# Designing a minibinder against a bacterial Appr-1-p processing protein

The starting design is a 75-residue minibinder that rests two helices against loops of a bacterial Appr-1-p processing protein. All structures are predicted, and effects on binding are estimated from those models rather than measured.

Target sequence: MRLVKMDIELYHGDIMDLDVDVLICSANVSLNLSGGVGGALMEKYGSELQTELHSHLPVAPPRFAKQGDVIVTRPANVPYRAVLHAVAVDPFYSSDVDIISEITHKALELAAREKAVTVALAALATGFGDLSVEDFAKGLRSNMDGNYHPIERVVVALQSAMCVDEIKGIIPEATVLGTL

Starting binder: MKKYTPEEMRELIYKMLMKHKDDYGLDDDDVDELMKFQFDDDMIYVILKKNISEEKIEKFVKKMLKIRKRKKLEQ

Computed backbone of the complex, before any changes:
């Protein structure tokens, strides 16, 4: 088996613009697709995804997914091999660098199992969560030397040019993608 | 260390939401929706189980108001 080092790429724009094998997006502990990328997925591809996600909740209260969970979905009508839902926040919308390191490792392993060559990744826990983009980058950076064959490219989608600059400061070897 | 029943905790959270809603440009319907969908039985159970202070509960309430405002702007 050959070791393939992943390239980290930074994209200022809508993650849904990216033509990738696997999409990794944020999820809350309720697995509700109510805003951000989750809301856009539900609007574009329908409510069946929401029903599938809710089937992953525990039967007994509290009916919350655990922080650190990554849930794999394979909706029939999406352009991705799979959509991975990373529960990077706790019920209080908090996260940290260690959680991001662990959950991005798990998500990348699962994406590799889906035979992804290209992966799009949201800046987990930085939208509605309380995590800084810098801390997200530190967590992601901890996995850059790992083996996630066949993944070759991970594209991190960001809401602003300032966020791109902040990640570039933590991961200077990342390349910035132009407008698609 | 004050202990709350679930109903006492719901009342405390409702008062905190009403106290702060105007700072986020939100109205009574927004508070009612947060009580129904965000501060549901599962969330109340977690808050009580964790035995968090009123100060921390109030910070979380403000965070939920901020998120509610942001979601409305996305629509």
């Amino acid at each position: 088996m050959r070791l393939v080092k992943m390239d980290i790429e930074l994209y200022h724009g809508d993650i849904m613009d990216l033509d990738v094998d696997v999409l990794i997006c944020s999820a809350n502990v309720s697995l509700n697709l109510s805003g951000g990328v989750g809301g856009a997925l539900m609007e574009k591809y329908g409510s069946e995804l929401q029903t599938e996600l809710h089937s992953h909740l525990p039967v007994a209260p509290p009916r919350f997914a655990k922080q650190g969970d990554v849930i794999v979905t394979r909706p029939a009508n999406v352009p991705y091999r799979a959509v991975l839902h990373a529960v990077a926040v706790d019920p209080f919308y908090s996260s940290d660098v260690d959680i991001i390191s662990e959950i991005t490792h798990k998500a990348l392993e699962l994406a590799a199992r889906e035979k992804a060559v290209t992966v799009a990744l949201a800046a987990l826990a930085t939208g509605f969560g309380d995590l800084s983009v810098e801390d997200f980058a530190k967590g992601l950076r901890s996995n850059m030397d790992g083996n996630y064959h066949p993944i070759e490219r991970v594209v991190v989608a960001l809401q602003s040019a300032m966020c791109v600059d902040e990640i570039k400061g933590i991961i200077p070897e990342a390349t910035v993608l132009g407008t698609l | 260390m004050k202990k709350y029943t679930p109903e006492e905790m719901r009342e405390l959270i409702y008062k905190m939401l009403m106290k702060h809603k105007d700072d986020y440009g939100l109205d009574d319907d927004d508070v009612d929706e947060l009580m129904k969908f965000q501060f549901d039985d599962d969330m109340i159970y977690v808050i009580l189980k964790k035995n968090i202070s009123e100060e921390k509960i109030e910070k979380f309430v403000k965070k939920m108001l901020k998120i509610r405002k942001r979601k409305k702007l996305e629509q």

Binder helix 3, carrying Asp42, Met43 and Val46, covers the target's Pro62, Phe64, Pro91 and Phe92. Helix 4 runs past the target's Phe92, Tyr93 and Phe128, with binder Lys63 forming a salt bridge to target Asp130.

Each variant is built from the best design so far, called the reference, and compared with it. Replacements are always in the binder.

## Variant 1

Problem: What happens with leucine in place of Gln38, tyrosine in place of Met43, methionine in place of Ile47 and glutamate in place of Lys50?

Solution: The variant scores far below the reference. On helix 3, Tyr43 hydrogen-bonds to the backbone of target Pro91 but loses methionine's packing on target Phe92. The other replacements keep similar contacts. The rigid ring may fit less well than a flexible chain.

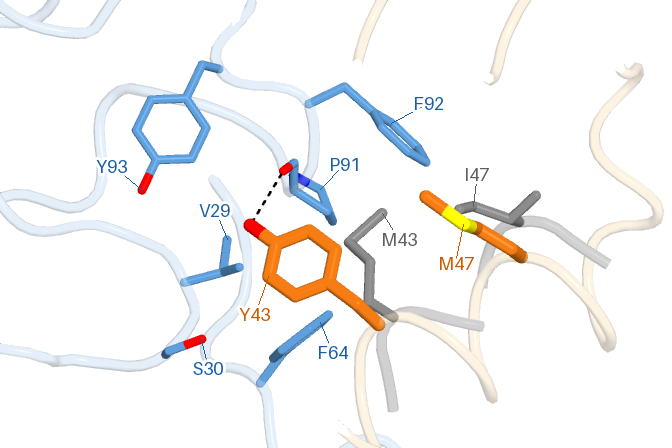
Tyrosine in place of Met43 and methionine in place of Ile47 near target Phe64, Pro91 and Phe92, with old side chains gray, new ones orange and target residues blue. Here and below, any dashes link polar atoms that lie close in one sampled model; only those that persist from model to model count as bonds in the text.

## Variant 2

Problem: How does the binder fare with phenylalanine in place of Met43 and serine in place of Arg70?

Solution: It scores below the reference. Phe43 loses contact with target Phe64. On helix 4, Ser70 gives up arginine's backbone hydrogen bond to target Gly127 and its packing on target Phe128, probably because serine is too short.

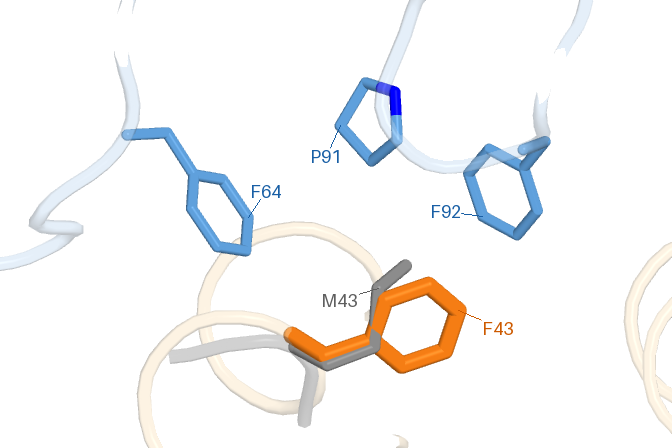
Phenylalanine in place of Met43, with target Phe64, Pro91 and Phe92.

## Variant 3

Problem: What follows from isoleucine in place of Gln38, serine in place of Asp42, alanine in place of Val46 and phenylalanine in place of Arg70?

Solution: The score falls far below the reference. No reliable pose is predicted, so the new contacts are unknown. Shrinking Asp42 and Val46 may remove support around target Pro62 and Phe64.

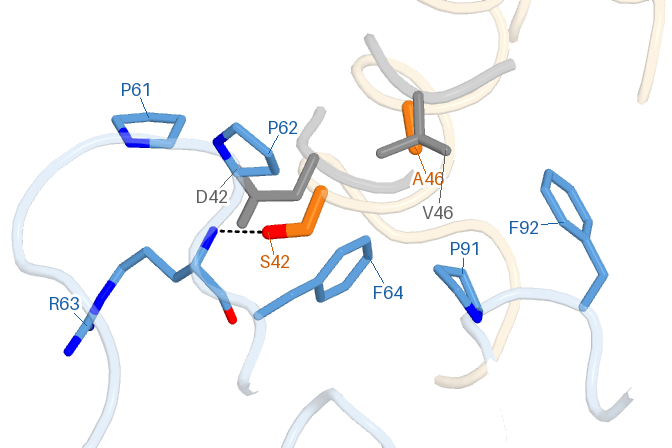
Serine in place of Asp42 and alanine in place of Val46, with target Pro62, Arg63 and Phe64.

## Variant 4

Problem: What about valine in place of Asp42, leucine in place of Val46, tyrosine in place of Arg70 and leucine in place of Glu74?

Solution: This set scores far below the reference. The binder shifts, and the former hydrogen bonds to the target backbone at Arg63, Gly127 and Gly36 disappear. Leu46 only grazes target Phe92. Tyr70 and Leu74 lie against target Phe128, apparently without compensating.

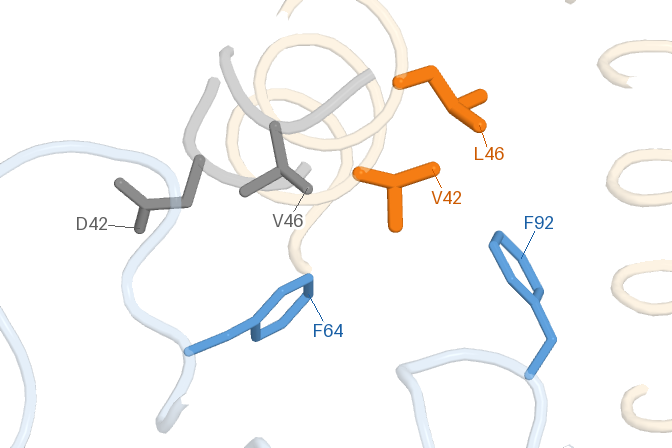
Valine in place of Asp42 and leucine in place of Val46 near target Phe64 and Phe92, with the old binder laid onto the new pose.

## Variant 5

Problem: How does helix 4 take alanine in place of Arg68 and lysine in place of Arg70?

Solution: The variant scores above the reference, and both replacements carry forward. Lys70, still long and positive, keeps the backbone hydrogen bond to target Gly127 and the packing on target Phe128. Neither residue at 68 makes steady contact, so the contacts leave the gain unexplained.

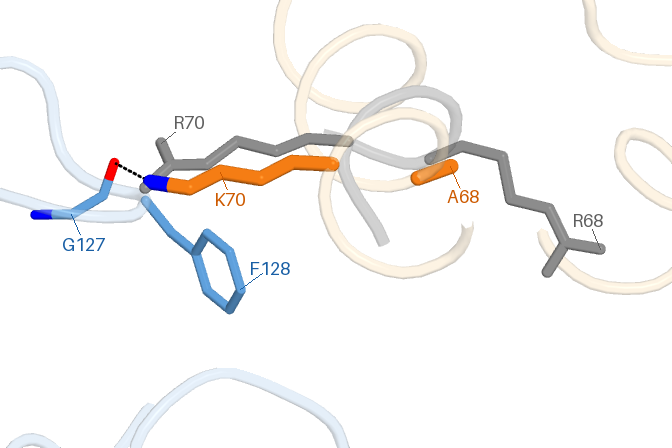
Lysine in place of Arg70 and alanine in place of Arg68, with target Gly127 and Phe128.

## Variant 6

Problem: What comes of proline in place of Asp41 and phenylalanine in place of Val46?

Solution: The pair scores below the reference. Phe46 keeps valine's partners, while binder Ile47 and Lys50 leave target Phe92. Position 41 stays off the target, but proline could alter the start of helix 3.

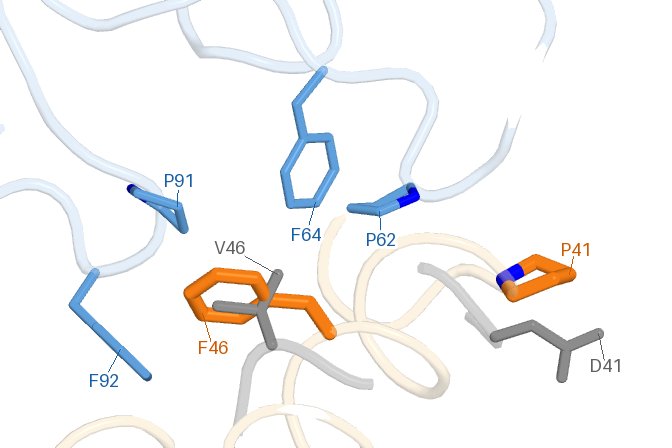
Phenylalanine in place of Val46 and proline in place of Asp41, with target Pro62, Phe64, Pro91 and Phe92.

## Variant 7

Problem: What happens with lysine in place of Met43, glycine in place of Ile52, threonine in place of Met64 and arginine in place of Glu74?

Solution: The result scores far below the reference. Lys43 loses target Phe64 and Phe92, and Gly52, in a loop, also loses that Phe92. Thr64 adds packing on target Phe128, and Arg74 trades target Gly36 for Thr126. Reduced hydrophobic cover probably outweighs these additions.

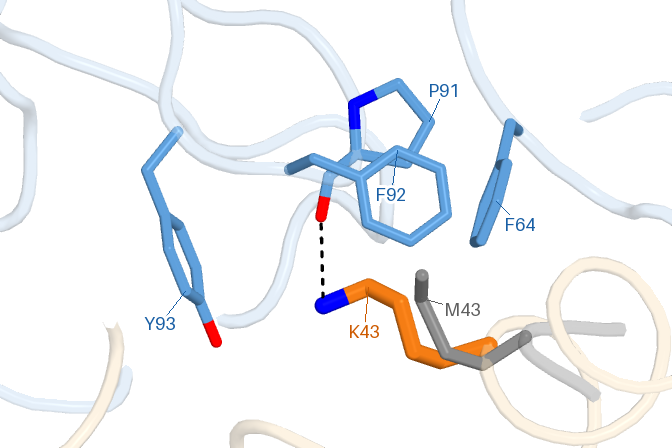
Lysine in place of Met43, with target Phe64, Pro91, Phe92 and Tyr93.

## Variant 8

Problem: What is the effect of aspartate in place of Phe37 and leucine in place of Ile67?

Solution: Together they score far below the reference. Leu67 keeps target Phe128 but loses target Tyr93, and binder Lys70 loses its bond to target Gly127. Position 37 makes no steady contact either way, though exchanging a ring for a charge might unsettle helix 2.

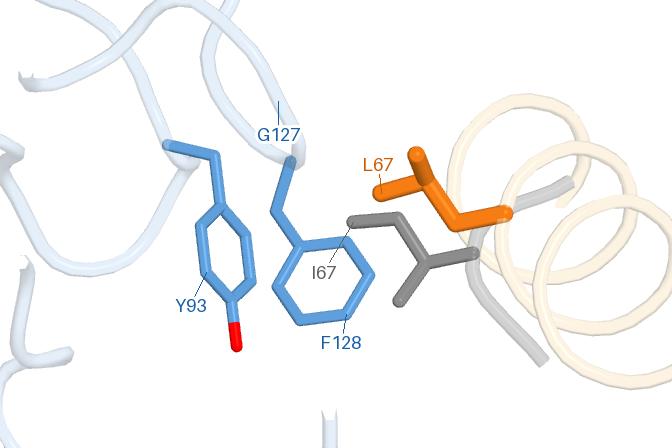
Leucine in place of Ile67, with target Tyr93, Gly127 and Phe128.

## Variant 9

Problem: How does the binder fare with phenylalanine in place of Val46, leucine in place of Ile67, valine in place of Lys71 and glutamine in place of Glu74?

Solution: It scores above the reference, and all four replacements are kept. The pose shifts, bringing helix 2 against the target's Ser34, Tyr93 and Phe128. Phe46 retains valine's partners, and Leu67 trades target Tyr93 for Gly129. Val71 gives up a hydrogen bond to target Ser34 and packs against target Gly127 and Phe128, while Gln74 moves from target Gly36 to Gln159. Phe46 and Leu67 each appeared in a lower-scoring variant, so their value seems to depend on accompanying changes.

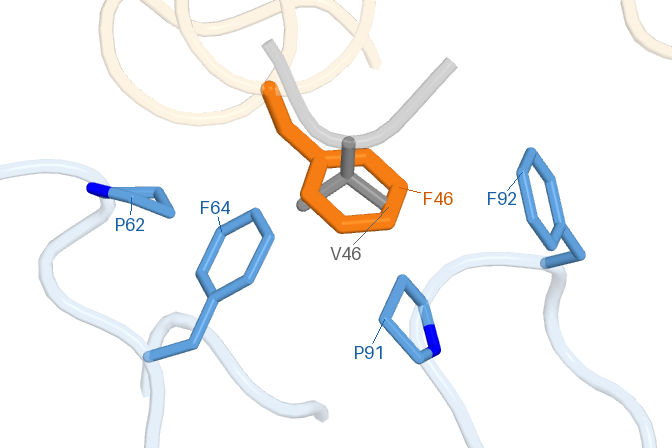
Phenylalanine in place of Val46, with target Pro62, Phe64, Pro91 and Phe92.

## Variant 10

Problem: What about glutamate in place of Asp40, phenylalanine in place of Leu67, lysine in place of Ala68 and glycine in place of Gln74?

Solution: This variant scores below the reference. Loop residue Asp40 hydrogen-bonds to target Ser30 and Asn32, whereas Glu40 does not, suggesting that length matters as well as charge. Phe67 loses target Gly129, and neither Lys68 nor Gly74 holds a steady contact.

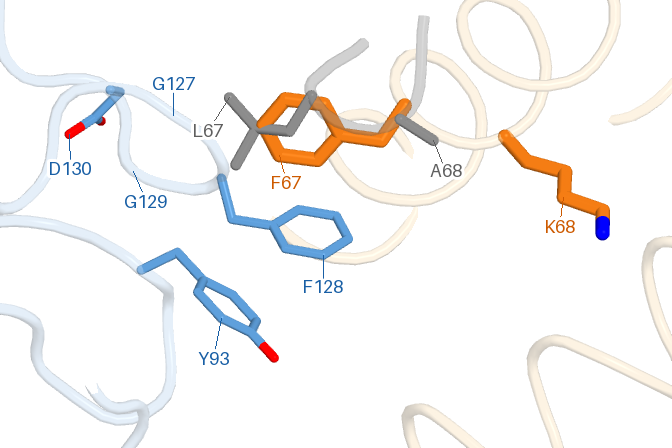
Phenylalanine in place of Leu67 and lysine in place of Ala68, with target Phe128 and Gly129.

## Variant 11

Problem: What follows from glycine in place of Asp40 and phenylalanine in place of Met43?

Solution: The score drops far below the reference. Gly40 has no side chain to bond with target Ser30 and Asn32, and Phe43 trades target Phe64 for Phe92. Helix 2 also loses packing, so Asp40 may help position it.

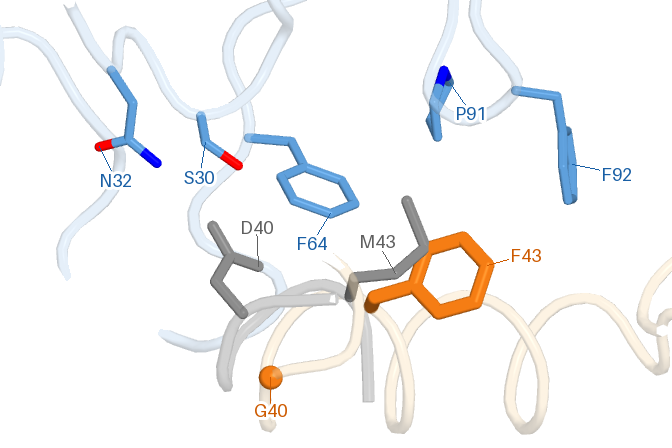
Phenylalanine in place of Met43 and glycine in place of Asp40, with target Ser30, Asn32, Phe64 and Phe92.

## Variant 12

Problem: What happens with methionine in place of Gln38, arginine in place of Asp42, threonine in place of Met43 and methionine in place of Phe60?

Solution: These score far below the reference. Arg42 keeps the backbone bond to target Arg63 and adds one to target Ser30, but leaves target Pro62. Thr43 only brushes target Phe64, Met38 loses target Phe128, and Met60 loses target Tyr93. Thinner packing is a plausible cause.

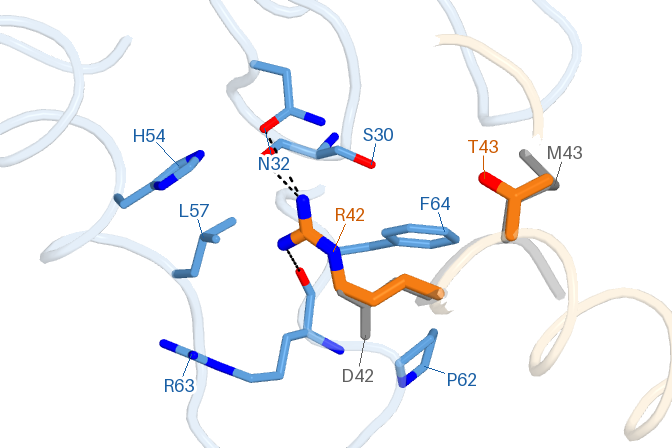
Arginine in place of Asp42 and threonine in place of Met43, with target Ser30, Pro62, Arg63 and Phe64.

## Variant 13

Problem: What comes of leucine in place of Ile47 and phenylalanine in place of Lys56?

Solution: The pair scores above the reference and is carried forward. Neither old residue touches the target steadily in that reference, but both new ones pack against target Phe92, from helices 3 and 4. Enclosing this ring with hydrophobic side chains probably helps. Helix 2 also gains hydrogen bonds to target Asn32 and Ser34.

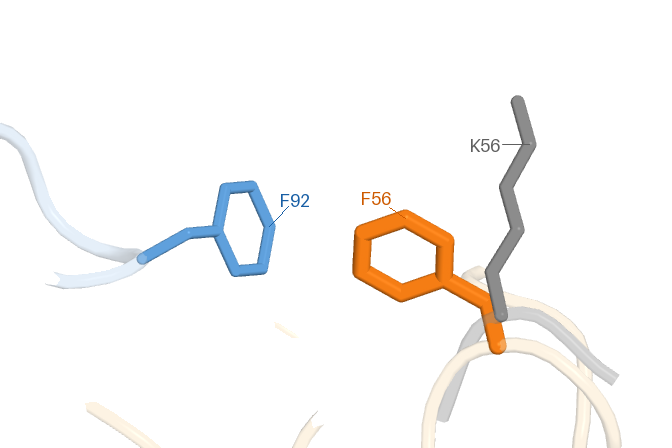
Phenylalanine in place of Lys56, with target Phe92.

## Variant 14

Problem: How does the binder take histidine in place of Phe37, arginine in place of Met43, tryptophan in place of Lys63 and histidine in place of Gln74?

Solution: It scores far below the reference. Uncharged Trp63 loses the salt bridge to target Asp130 and the hydrogen bonds to target Tyr93 and Ser94. His37 only skims target Asn32 and Ser34, and His74 makes no steady contact. Arg43's new bonds to target Pro91 and Tyr93 seem insufficient to offset this.

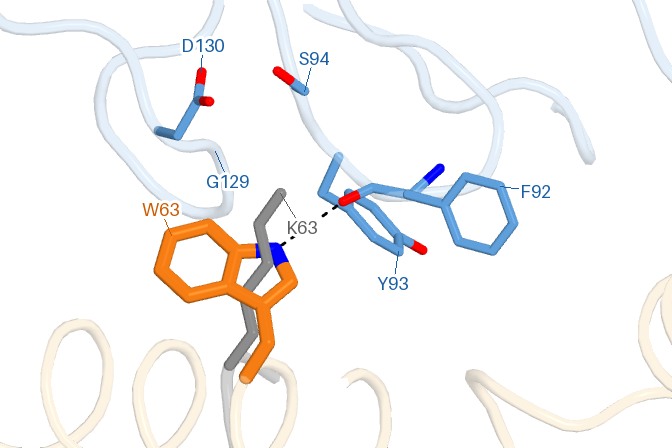
Tryptophan in place of Lys63, with target Phe92, Tyr93, Ser94 and Asp130.

## Variant 15

Problem: What about asparagine in place of Leu34, leucine in place of Phe46, tyrosine in place of Leu67 and glutamate in place of Lys70?

Solution: The variant scores below the reference, although Tyr67 adds packing on target Tyr93 and a bond to target Gly129. Asn34 loses target Phe128, and Leu46 loses target Pro62. Glu70 drops lysine's backbone bonds to target Thr126, Gly127 and Gly129, probably because a carboxylate cannot donate to carbonyl oxygens.

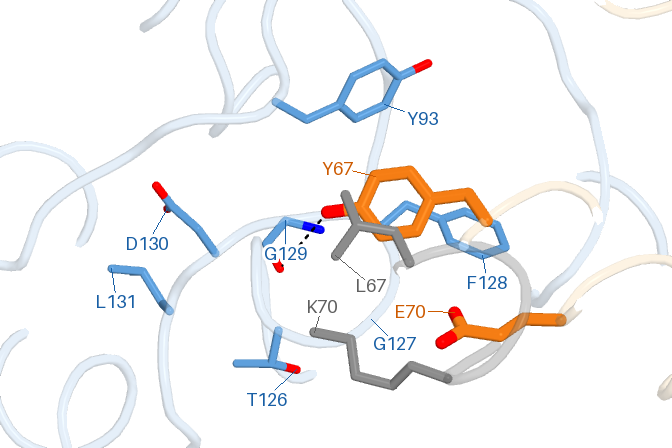
Tyrosine in place of Leu67 and glutamate in place of Lys70, with target Tyr93, Thr126, Gly127 and Gly129.

## Variant 16

Problem: What follows from leucine in place of Asp40, leucine in place of Tyr45, threonine in place of Gln74 and histidine in place of Gln75?

Solution: This set scores far below the reference. The model finds no dependable pose, so explanations are tentative. Leucine cannot reproduce Asp40's hydrogen bonds, and removing the Tyr45 ring may uncover target Pro61 and Pro62.

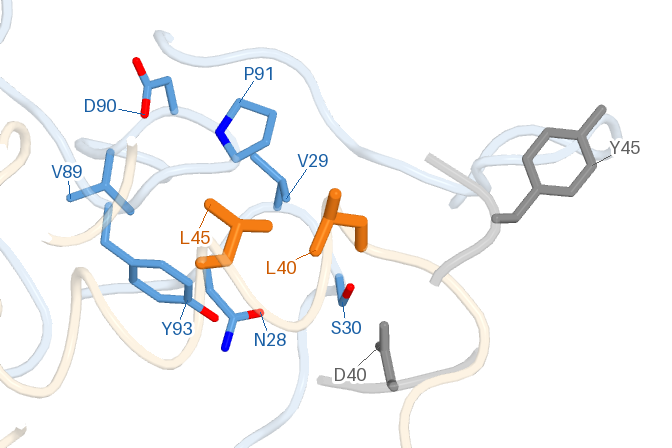
Leucine in place of both Asp40 and Tyr45, with the variant laid onto the earlier pose near target Asn28, Ser30, Pro91 and Tyr93.

## Variant 17

Problem: What happens with arginine in place of Gln38 and phenylalanine in place of Leu47?

Solution: The variant scores about level with the reference, which is retained. Arg38 preserves glutamine's contacts and adds a hydrogen bond to target Tyr93, while Phe47 has only slight contact with target Phe92. The changes may offset each other.

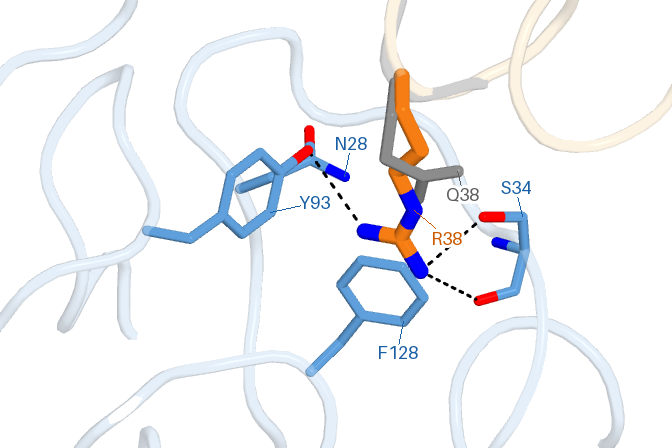
Arginine in place of Gln38, with target Ser34, Tyr93 and Phe128.

## The best design

Variant 13 is the best overall, scoring far above the start with a confidently predicted interface. Its replacements are Phe46, Leu47, Phe56, Leu67, Ala68, Lys70, Val71 and Gln74.

Final binder: MKKYTPEEMRELIYKMLMKHKDDYGLDDDDVDELMKFQFDDDMIYFLLKKNISEEFIEKFVKKMLKLAKKVKLQQ

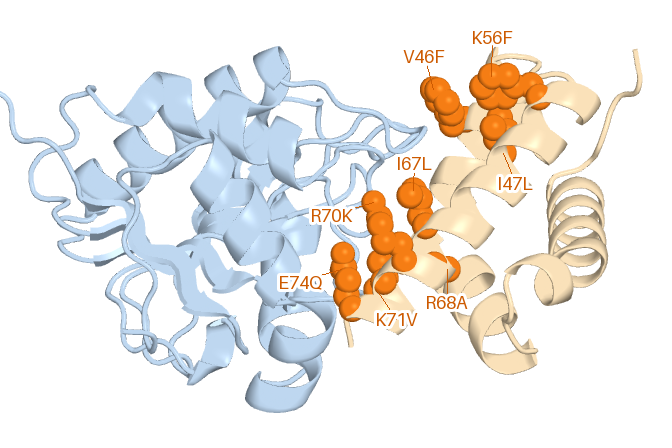
The final complex, with the target pale blue, the binder pale orange and side chains that differ from the start as orange spheres.

## What this target wants

No replacement was tested alone, so these preferences are inferred from combinations.

The predictions favor hydrophobic cover over the target's aromatic loops. Binder Phe46 spans target Pro62, Phe64, Pro91 and Phe92, flanked by binder Met43 and Tyr45. Binder Leu47, Phe56 and Phe60 surround target Phe92, while binder Leu34, Met64, Leu67 and Val71 cover target Phe128.

They also favor well-placed polar groups: binder Asp40 for target Ser30 and Asn32, Asp42 for the target Arg63 backbone, Lys63 for target Asp130, and Lys70 for the target backbone around Gly127. A long polar side chain appears to suit binder position 38.

The predictions argue against replacing binder Asp40, Asp42 or Met43, since every variant that does so scores below its reference. They likewise disfavor removing the positive charge at binder position 63 or 70, or giving up packing for an extra hydrogen bond.